# Designing a minibinder against DsrE

The target is the sulfur reduction protein DsrE from Acidithiobacillus: MQPTEDAEEKNILIIATSGPSTPHRCAPPFYLASVLTSMEHTVNMFFTMEGVKLMERGIPEHFSAMPGGQNIMGFIRAAKMAGVNMYVCKAALPGYGVSEDRLLPEINGIASAGDLARMITSCDQLLSL

The starting design is a 63-residue minibinder: NETELEILMKEAVKKMRERGGYSEELLQNFEDFARYSATGELDPDLKKMFKVYVRELLKKLNQ

Folding the sequences together gives this model.
């Protein structure tokens, strides 16, 4: 009745690319993170492309992925509370008009392309949404 | 066929409520995702991926 549980924890990298122009696409990465943390995996999320705007103060508070749903800030806070590590792509910030000093305190860091390459090569599973 | 993920997510929420220890916010988010997955907005390859992980979660919950 008790399976072998200690050997199944994995390091999962989620690359999240969608932002306010496609609101409905912004929730699935957080849903996936929630499923994975419920299974006790380690989850790192990397926000790039338009996804960096989800980490800008004033953006995630003002839209939801679907009618009647919570705003994106609610997903971010839940991910933080669940222990999800969230990183923002440094290279994408200028193109989307996001300055580093406007990023949410919930992020774990601003990551370079080299940081991403290390995350990709060291994770057990890579997922892009 | 496209509603299979919705069924799996609802089953997971049911088991999580029965076991306890999960926040209501998390459970509500899973219920919202089940509805979202039925809208056709989720890419088919992502639905397949989610089914894999939700089935794994269900195995863990059934222990």

The binder's second and third helices lie across a largely hydrophobic patch of the target that includes Pro28, Tyr31, Leu32, Val35 and Met39. Every structure and binding effect here is a computer prediction, with nothing measured. Each mutant is built on the baseline, the best design so far, and compared with it.

## The helices over the hydrophobic patch

What effect does Y53E have on predicted affinity? It decreases. The binder's Tyr53, in the third helix, rests on the target's Leu32, Leu36 and Leu127, whereas glutamate only grazes Val35, Leu36 and Met39. A charged group is probably a poor partner for these hydrocarbon side chains.

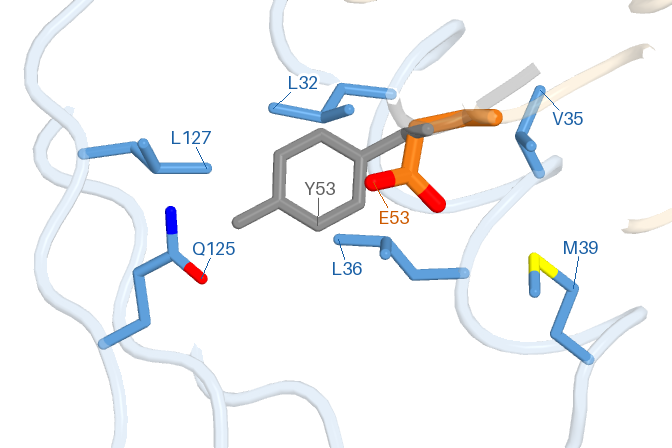
Y53E beside the target's Leu32, Leu36 and Leu127, with the old side chain gray, the new one orange and target residues blue. Here and below, any dashes link polar atoms that lie close in one sampled model; a bond that most other predictions lack is treated as absent in the text.

In the computational model, does F33W tighten or loosen the complex? It loosens it greatly. The binder's Phe33, in the second helix, lies against the target's Tyr31, but with tryptophan no reliable binding arrangement emerges. The larger ring system may not fit the space.

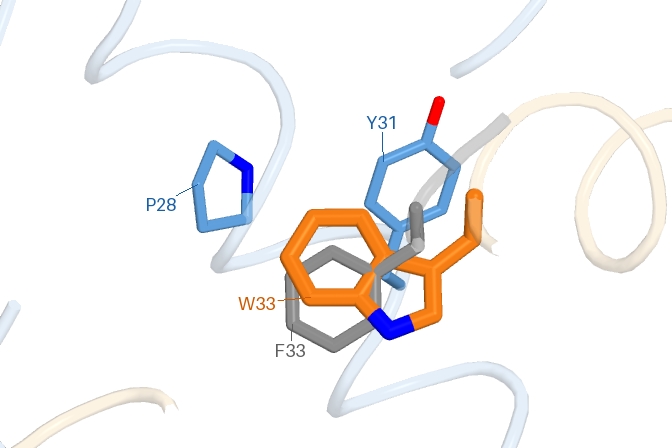
F33W with the target's Pro28 and Tyr31.

What happens to binding in the F33K mutant? It likely drops sharply. Lysine trades the ring that meets the target's Tyr31 for a flexible, charged chain, and the binder's placement becomes uncertain. Burying that charge would presumably be costly.

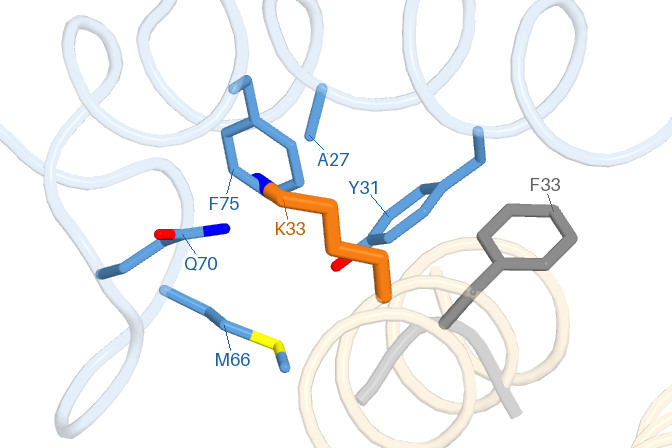
F33K laid onto the baseline's pose, near the target's Tyr31, Met66 and Phe75.

Would F30M, Y36I and F50A together hurt how this binder sticks? Yes, they are predicted to hurt badly. Three binder rings go at once: Phe30 from the target's Ser34 and Val35, Tyr36 from His24 and Met66, and Phe50 from Pro28, Tyr31 and Leu32. No convincing complex remains, though the blame cannot be assigned to one replacement.

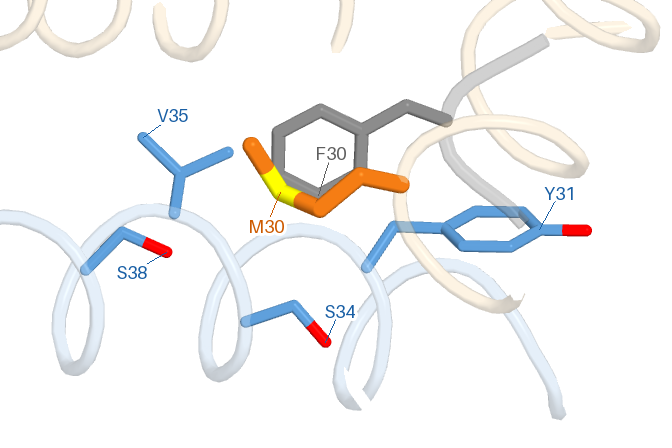
F30M with the target's Tyr31, Ser34, Val35 and Ser38.

How does N29G affect predicted affinity? It falls steeply. In the second helix, the binder's Asn29 touches the target's Tyr31 and Phe75 and hydrogen-bonds to Gln70. The glycine mutant finds no dependable position, perhaps because glycine offers no side chain and also destabilizes helices.

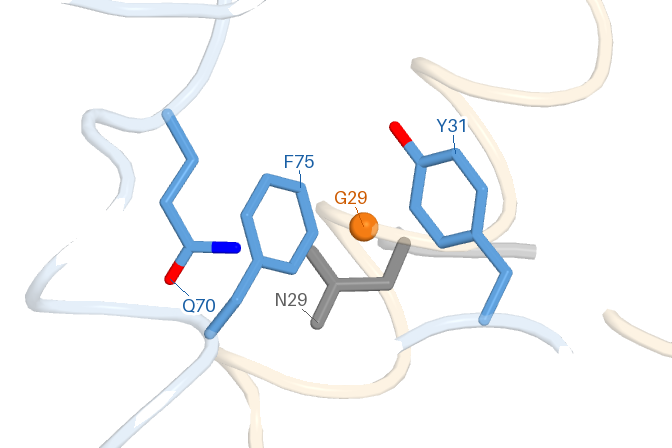
N29G with the target's Tyr31, Gln70 and Phe75.

## The third helix and its neighbours

Does E56F tighten or loosen the modelled complex? Neither; it is essentially unchanged, and the baseline stays. Glutamate and phenylalanine at binder position 56 both lean on the target's Met39. The ring finds no additional partner, which suggests that extra hydrophobic surface earns little here.

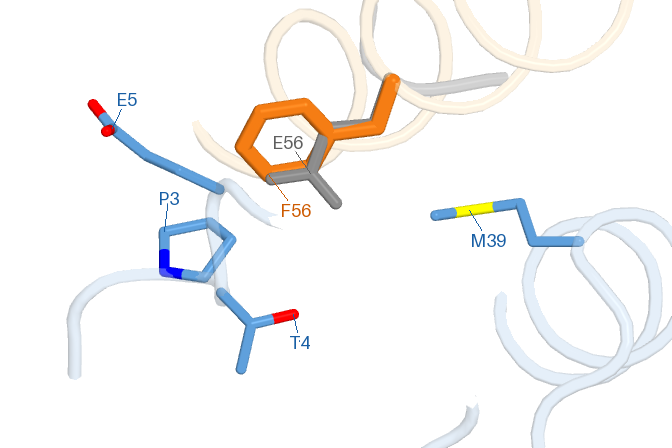
E56F with the target's Pro3, Thr4, Glu5 and Met39.

What happens to binding with V54K? It likely goes far down. The binder's Val54 meets the target's Val35, a pairing of two small hydrophobic side chains. With lysine the model cannot settle on a complex, plausibly because this spot accommodates neither its length nor its charge.

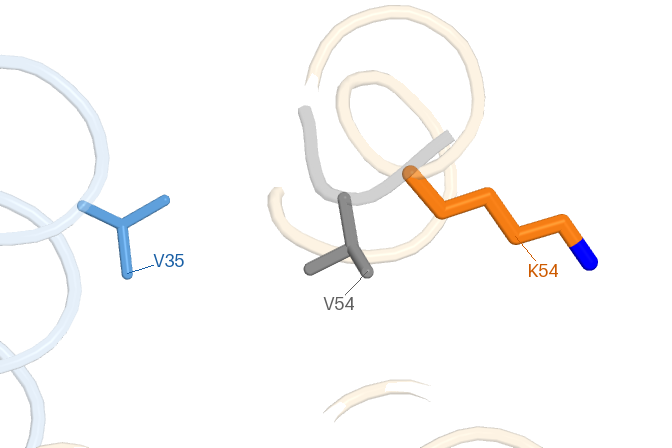
V54K with the target's Val35.

Would combining M49L, F50M and K60R hurt binding? Yes, it is predicted to. The binder's Leu49 keeps only the target's Leu127, where methionine also reached Leu32 and Leu129. Its Met50 touches Leu32 and Val35 but misses Pro28 and Tyr31, which the ring covered. Its Arg60 hydrogen-bonds to the backbone of the target's Met39 but lacks lysine's salt bridge to Glu40. Any of these losses could contribute.

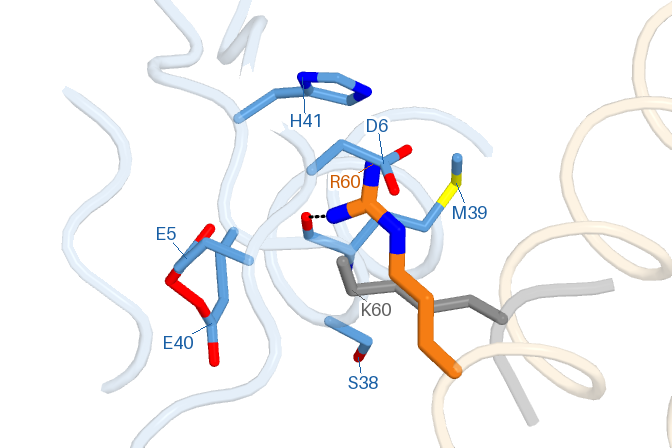
K60R with the target's Ser38, Met39, Glu40 and His41.

What does L57Q do to predicted affinity? It lowers it greatly. The binder's Leu57 nestles among the target's Val35, Ser38 and Met39, while the glutamine mutant has no well-defined placement. Glutamine is similar in size, so its polar amide is the likely problem.

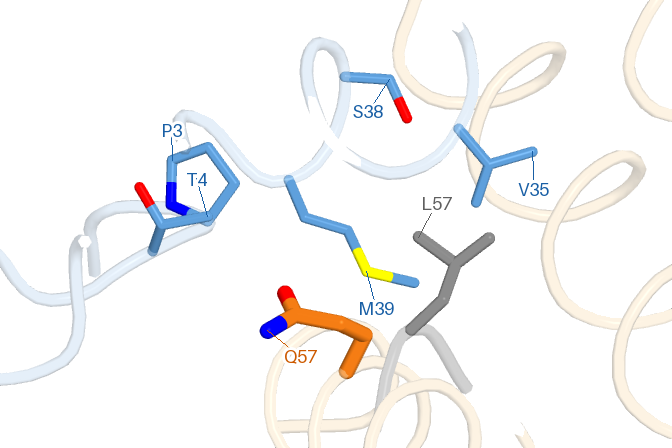
L57Q with the target's Val35, Ser38 and Met39.

In the model, does L42R tighten or loosen the complex? It loosens it. The binder's Leu42, in the loop before the third helix, just brushes the target's Pro28, and arginine makes no lasting contact. The binder's Leu46 also slips off the target's Leu129. These small changes do not clearly explain the result.

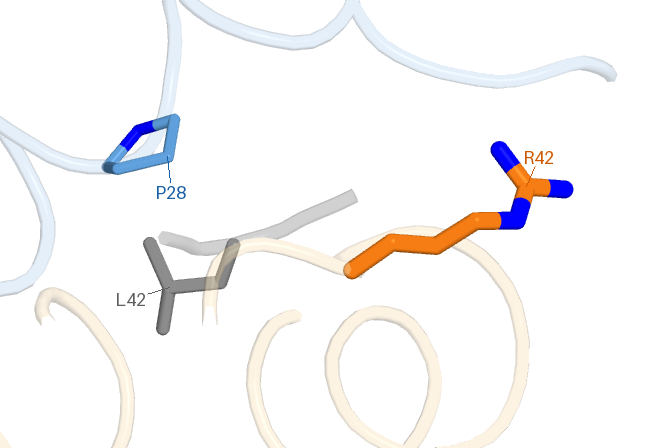
L42R with the target's Pro28.

What happens to binding when L26N, L46P and F50H come together? It likely plummets. The binder's Leu26 only skims the target's Ser34 and Ser38, but Leu46 rests on Leu129 and Phe50 covers Pro28, Tyr31 and Leu32. The mutant yields no trustworthy complex. Proline may distort the third helix and histidine may be too polar, but their effects cannot be separated.

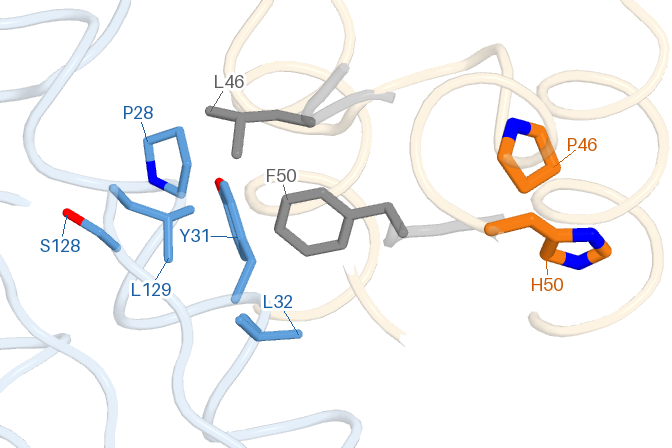
F50H and L46P laid onto the baseline's pose, near the target's Pro28, Tyr31, Leu32 and Leu129.

Would L57A hurt how the binder holds on? Yes, severely, according to the prediction. Alanine suits a helix and is nonpolar, yet the binder loses its defined seat. Together with L57Q, this suggests that the target's Val35, Ser38 and Met39 need a partner that is both hydrophobic and large enough to reach them.

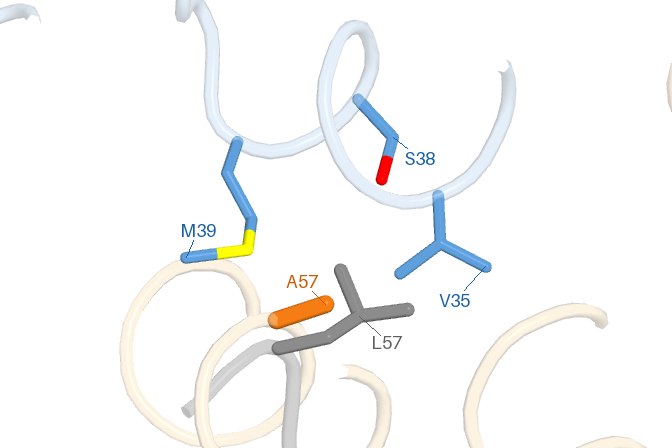
L57A with the target's Val35, Ser38 and Met39.

## Around the target's Tyr31 and Ser38

What is the effect of F33N on predicted affinity? It decreases sharply. Asparagine is small and polar, and probably cannot replace the broad face that the binder's Phe33 presents to the target's Tyr31. No credible arrangement is found.

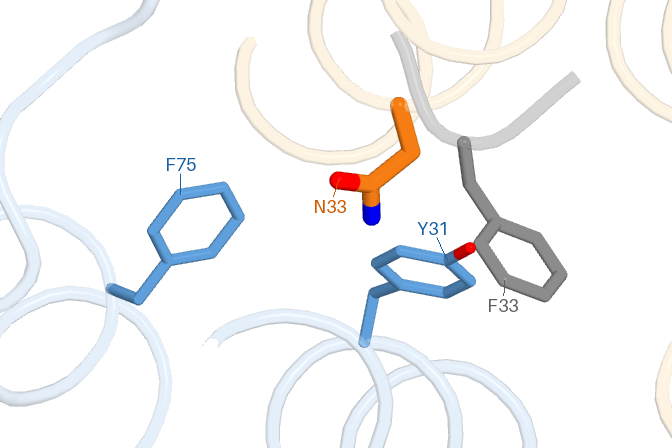
F33N with the target's Tyr31 and Phe75.

Does M16Y tighten or loosen the computed complex? It loosens it. The binder's Met16, in the first helix, hardly reaches the target's Ser38, whereas tyrosine hydrogen-bonds to it. The binder's Asp32 and Tyr36 also gain contact with the target's Tyr31. These gains leave the decline unexplained, a reminder that more contacts need not mean a better design.

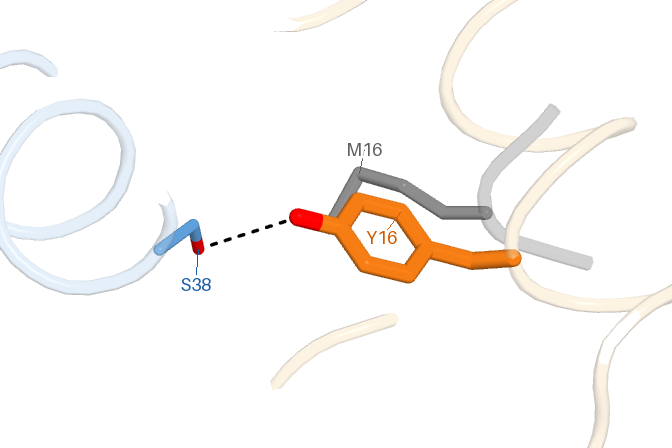
M16Y with the target's Ser38.

What happens to binding in the F33P mutant? It likely falls a long way. Proline removes the ring facing the target's Tyr31 and may kink the binder's second helix, and no clear complex forms. Larger, charged, polar and rigid replacements have now all fared poorly here, pointing to a close fit for phenylalanine.

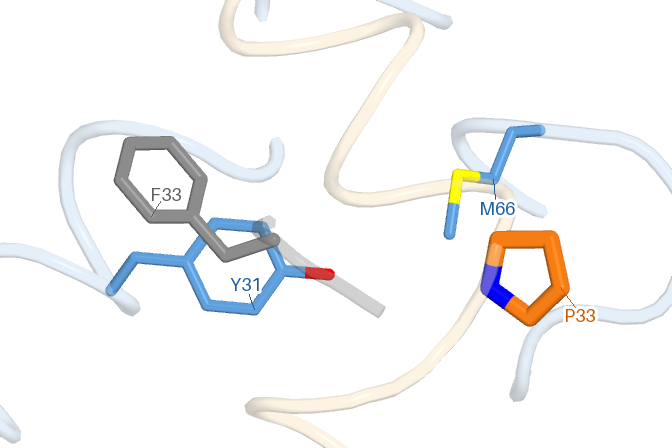
F33P laid onto the baseline's pose, near the target's Tyr31 and Met66.

## The rim and the adjoining patch

Would E41K hurt binding? No, it is predicted to help. The binder's Glu41, in the loop between the second and third helices, has no consistent partner, while lysine lies against the target's His24. Elsewhere, the binder's Asn29 leaves the target's Tyr31 and hydrogen-bonds to Ser34, and the binder's Tyr36 picks up Tyr31. Lysine's long chain may extend the interface while its charge stays near water. E41K joins the baseline.

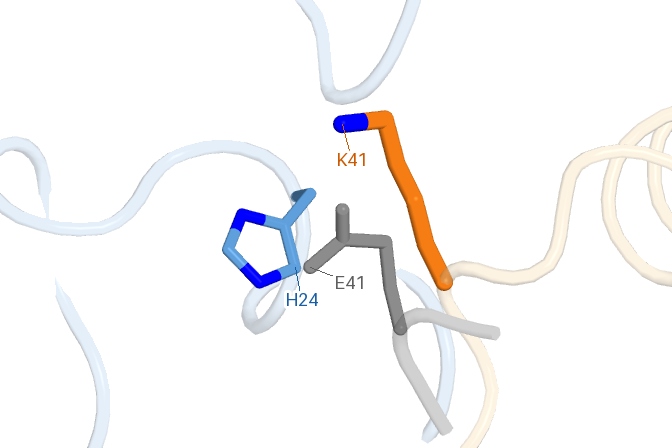
E41K with the target's His24.

How do F30H, K41E and Y53P together affect predicted affinity? It drops steeply. The binder gives up Phe30 against the target's Ser34 and Val35, Lys41 against His24, and Tyr53 against Leu32, Leu36 and Leu127. Its position on the target becomes unreliable. Proline within the third helix is a plausible culprit, but this mutant does not isolate it.

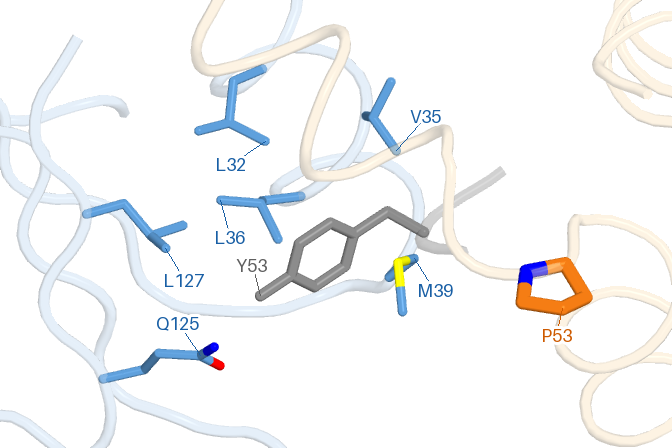
Y53P laid onto the baseline's pose, near the target's Leu32, Leu36 and Leu127.

In the computational model, does L46E tighten or loosen the complex? It tightens it. The binder's Leu46, early in the third helix, touches the target's Leu129, while glutamate instead forms a salt bridge with Arg25. The binder's Tyr36 and Tyr53 also gain contact with the target's His24 and Met39, respectively. Unlike the glutamate tried at position 53, this one finds an opposite charge, which probably explains the benefit. L46E is carried forward alongside E41K.

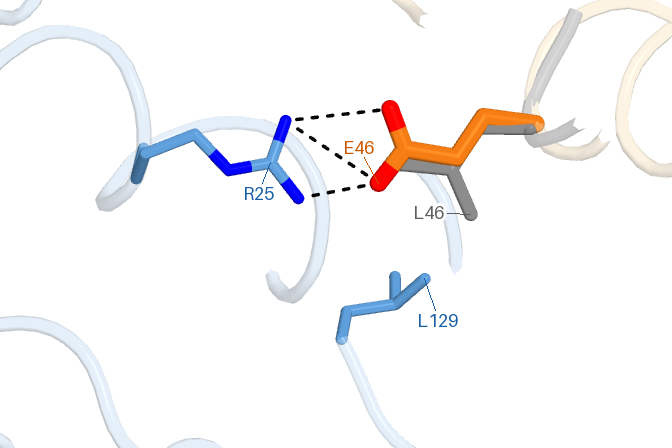
L46E with the target's Arg25 and Leu129.

What happens to binding with N29S, T39S and Y53L combined? It likely goes up. The binder's Ser29 hydrogen-bonds to the target's Gln70, replacing asparagine's contacts with Ser34 and Phe75. Its Ser39, like threonine, only grazes the target's Met66. Its Leu53 sits on the target's Leu32, Val35 and Leu36, giving up tyrosine's contacts with Met39 and Leu127 and a hydrogen bond to Gln125.

Farther away, the binder's Met9, Ser23 and Leu26 now reach the target's Tyr31, Met81 and Ala82, respectively, while its Asp32 and Tyr36 leave Tyr31. The binder may be settling into a better fit, but no single replacement can take the credit. All three are kept.

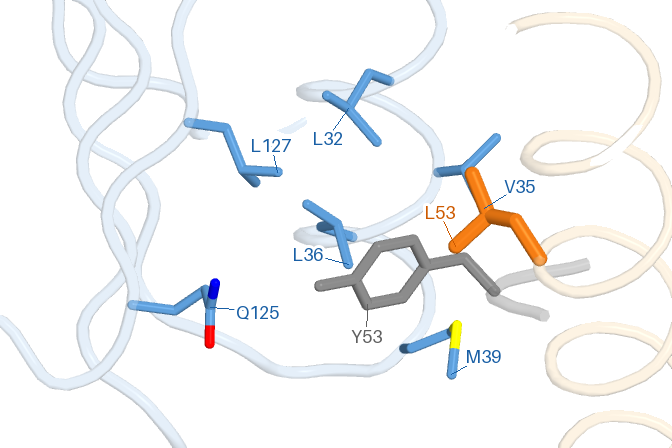
Y53L with the target's Leu32, Val35 and Leu36.

## The whole interface

The best design carries N29S, T39S, E41K, L46E and Y53L. It is predicted to bind far better than the starting design, and its interface is modelled with confidence.

Its sequence is: NETELEILMKEAVKKMRERGGYSEELLQSFEDFARYSASGKLDPDEKKMFKVLVRELLKKLNQ

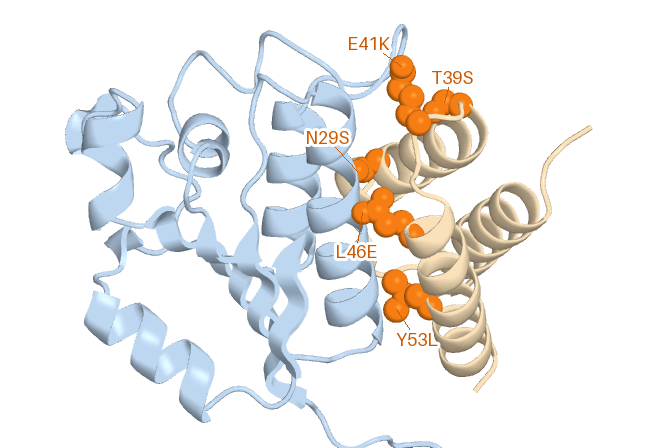
The final complex, with the target pale blue, the binder pale orange and the side chains that differ from the start as orange spheres.

The predictions favor a closely fitted hydrophobic center over the target's Pro28, Tyr31, Leu32, Val35 and Met39. On the binder, that means phenylalanine at 33, a compact nonpolar side chain at 54 and a full-sized one, such as leucine, at 57. Position 53 accepts tyrosine or leucine. The binder's Phe30, Tyr36 and Phe50 also look worth keeping, although they were only replaced in combinations.

Around that center, the predictions favor polar side chains with specific partners: binder Lys41 against the target's His24, Glu46 paired with Arg25, and a small hydrogen-bonding residue at 29 near Gln70. The binder's Lys60 retains its salt bridge to the target's Glu40, while position 56 takes glutamate or phenylalanine about equally well.

The predictions argue against charged or polar groups in the hydrophobic center, resizing Phe33, shrinking Leu57, and placing glycine or proline in the contacting helices.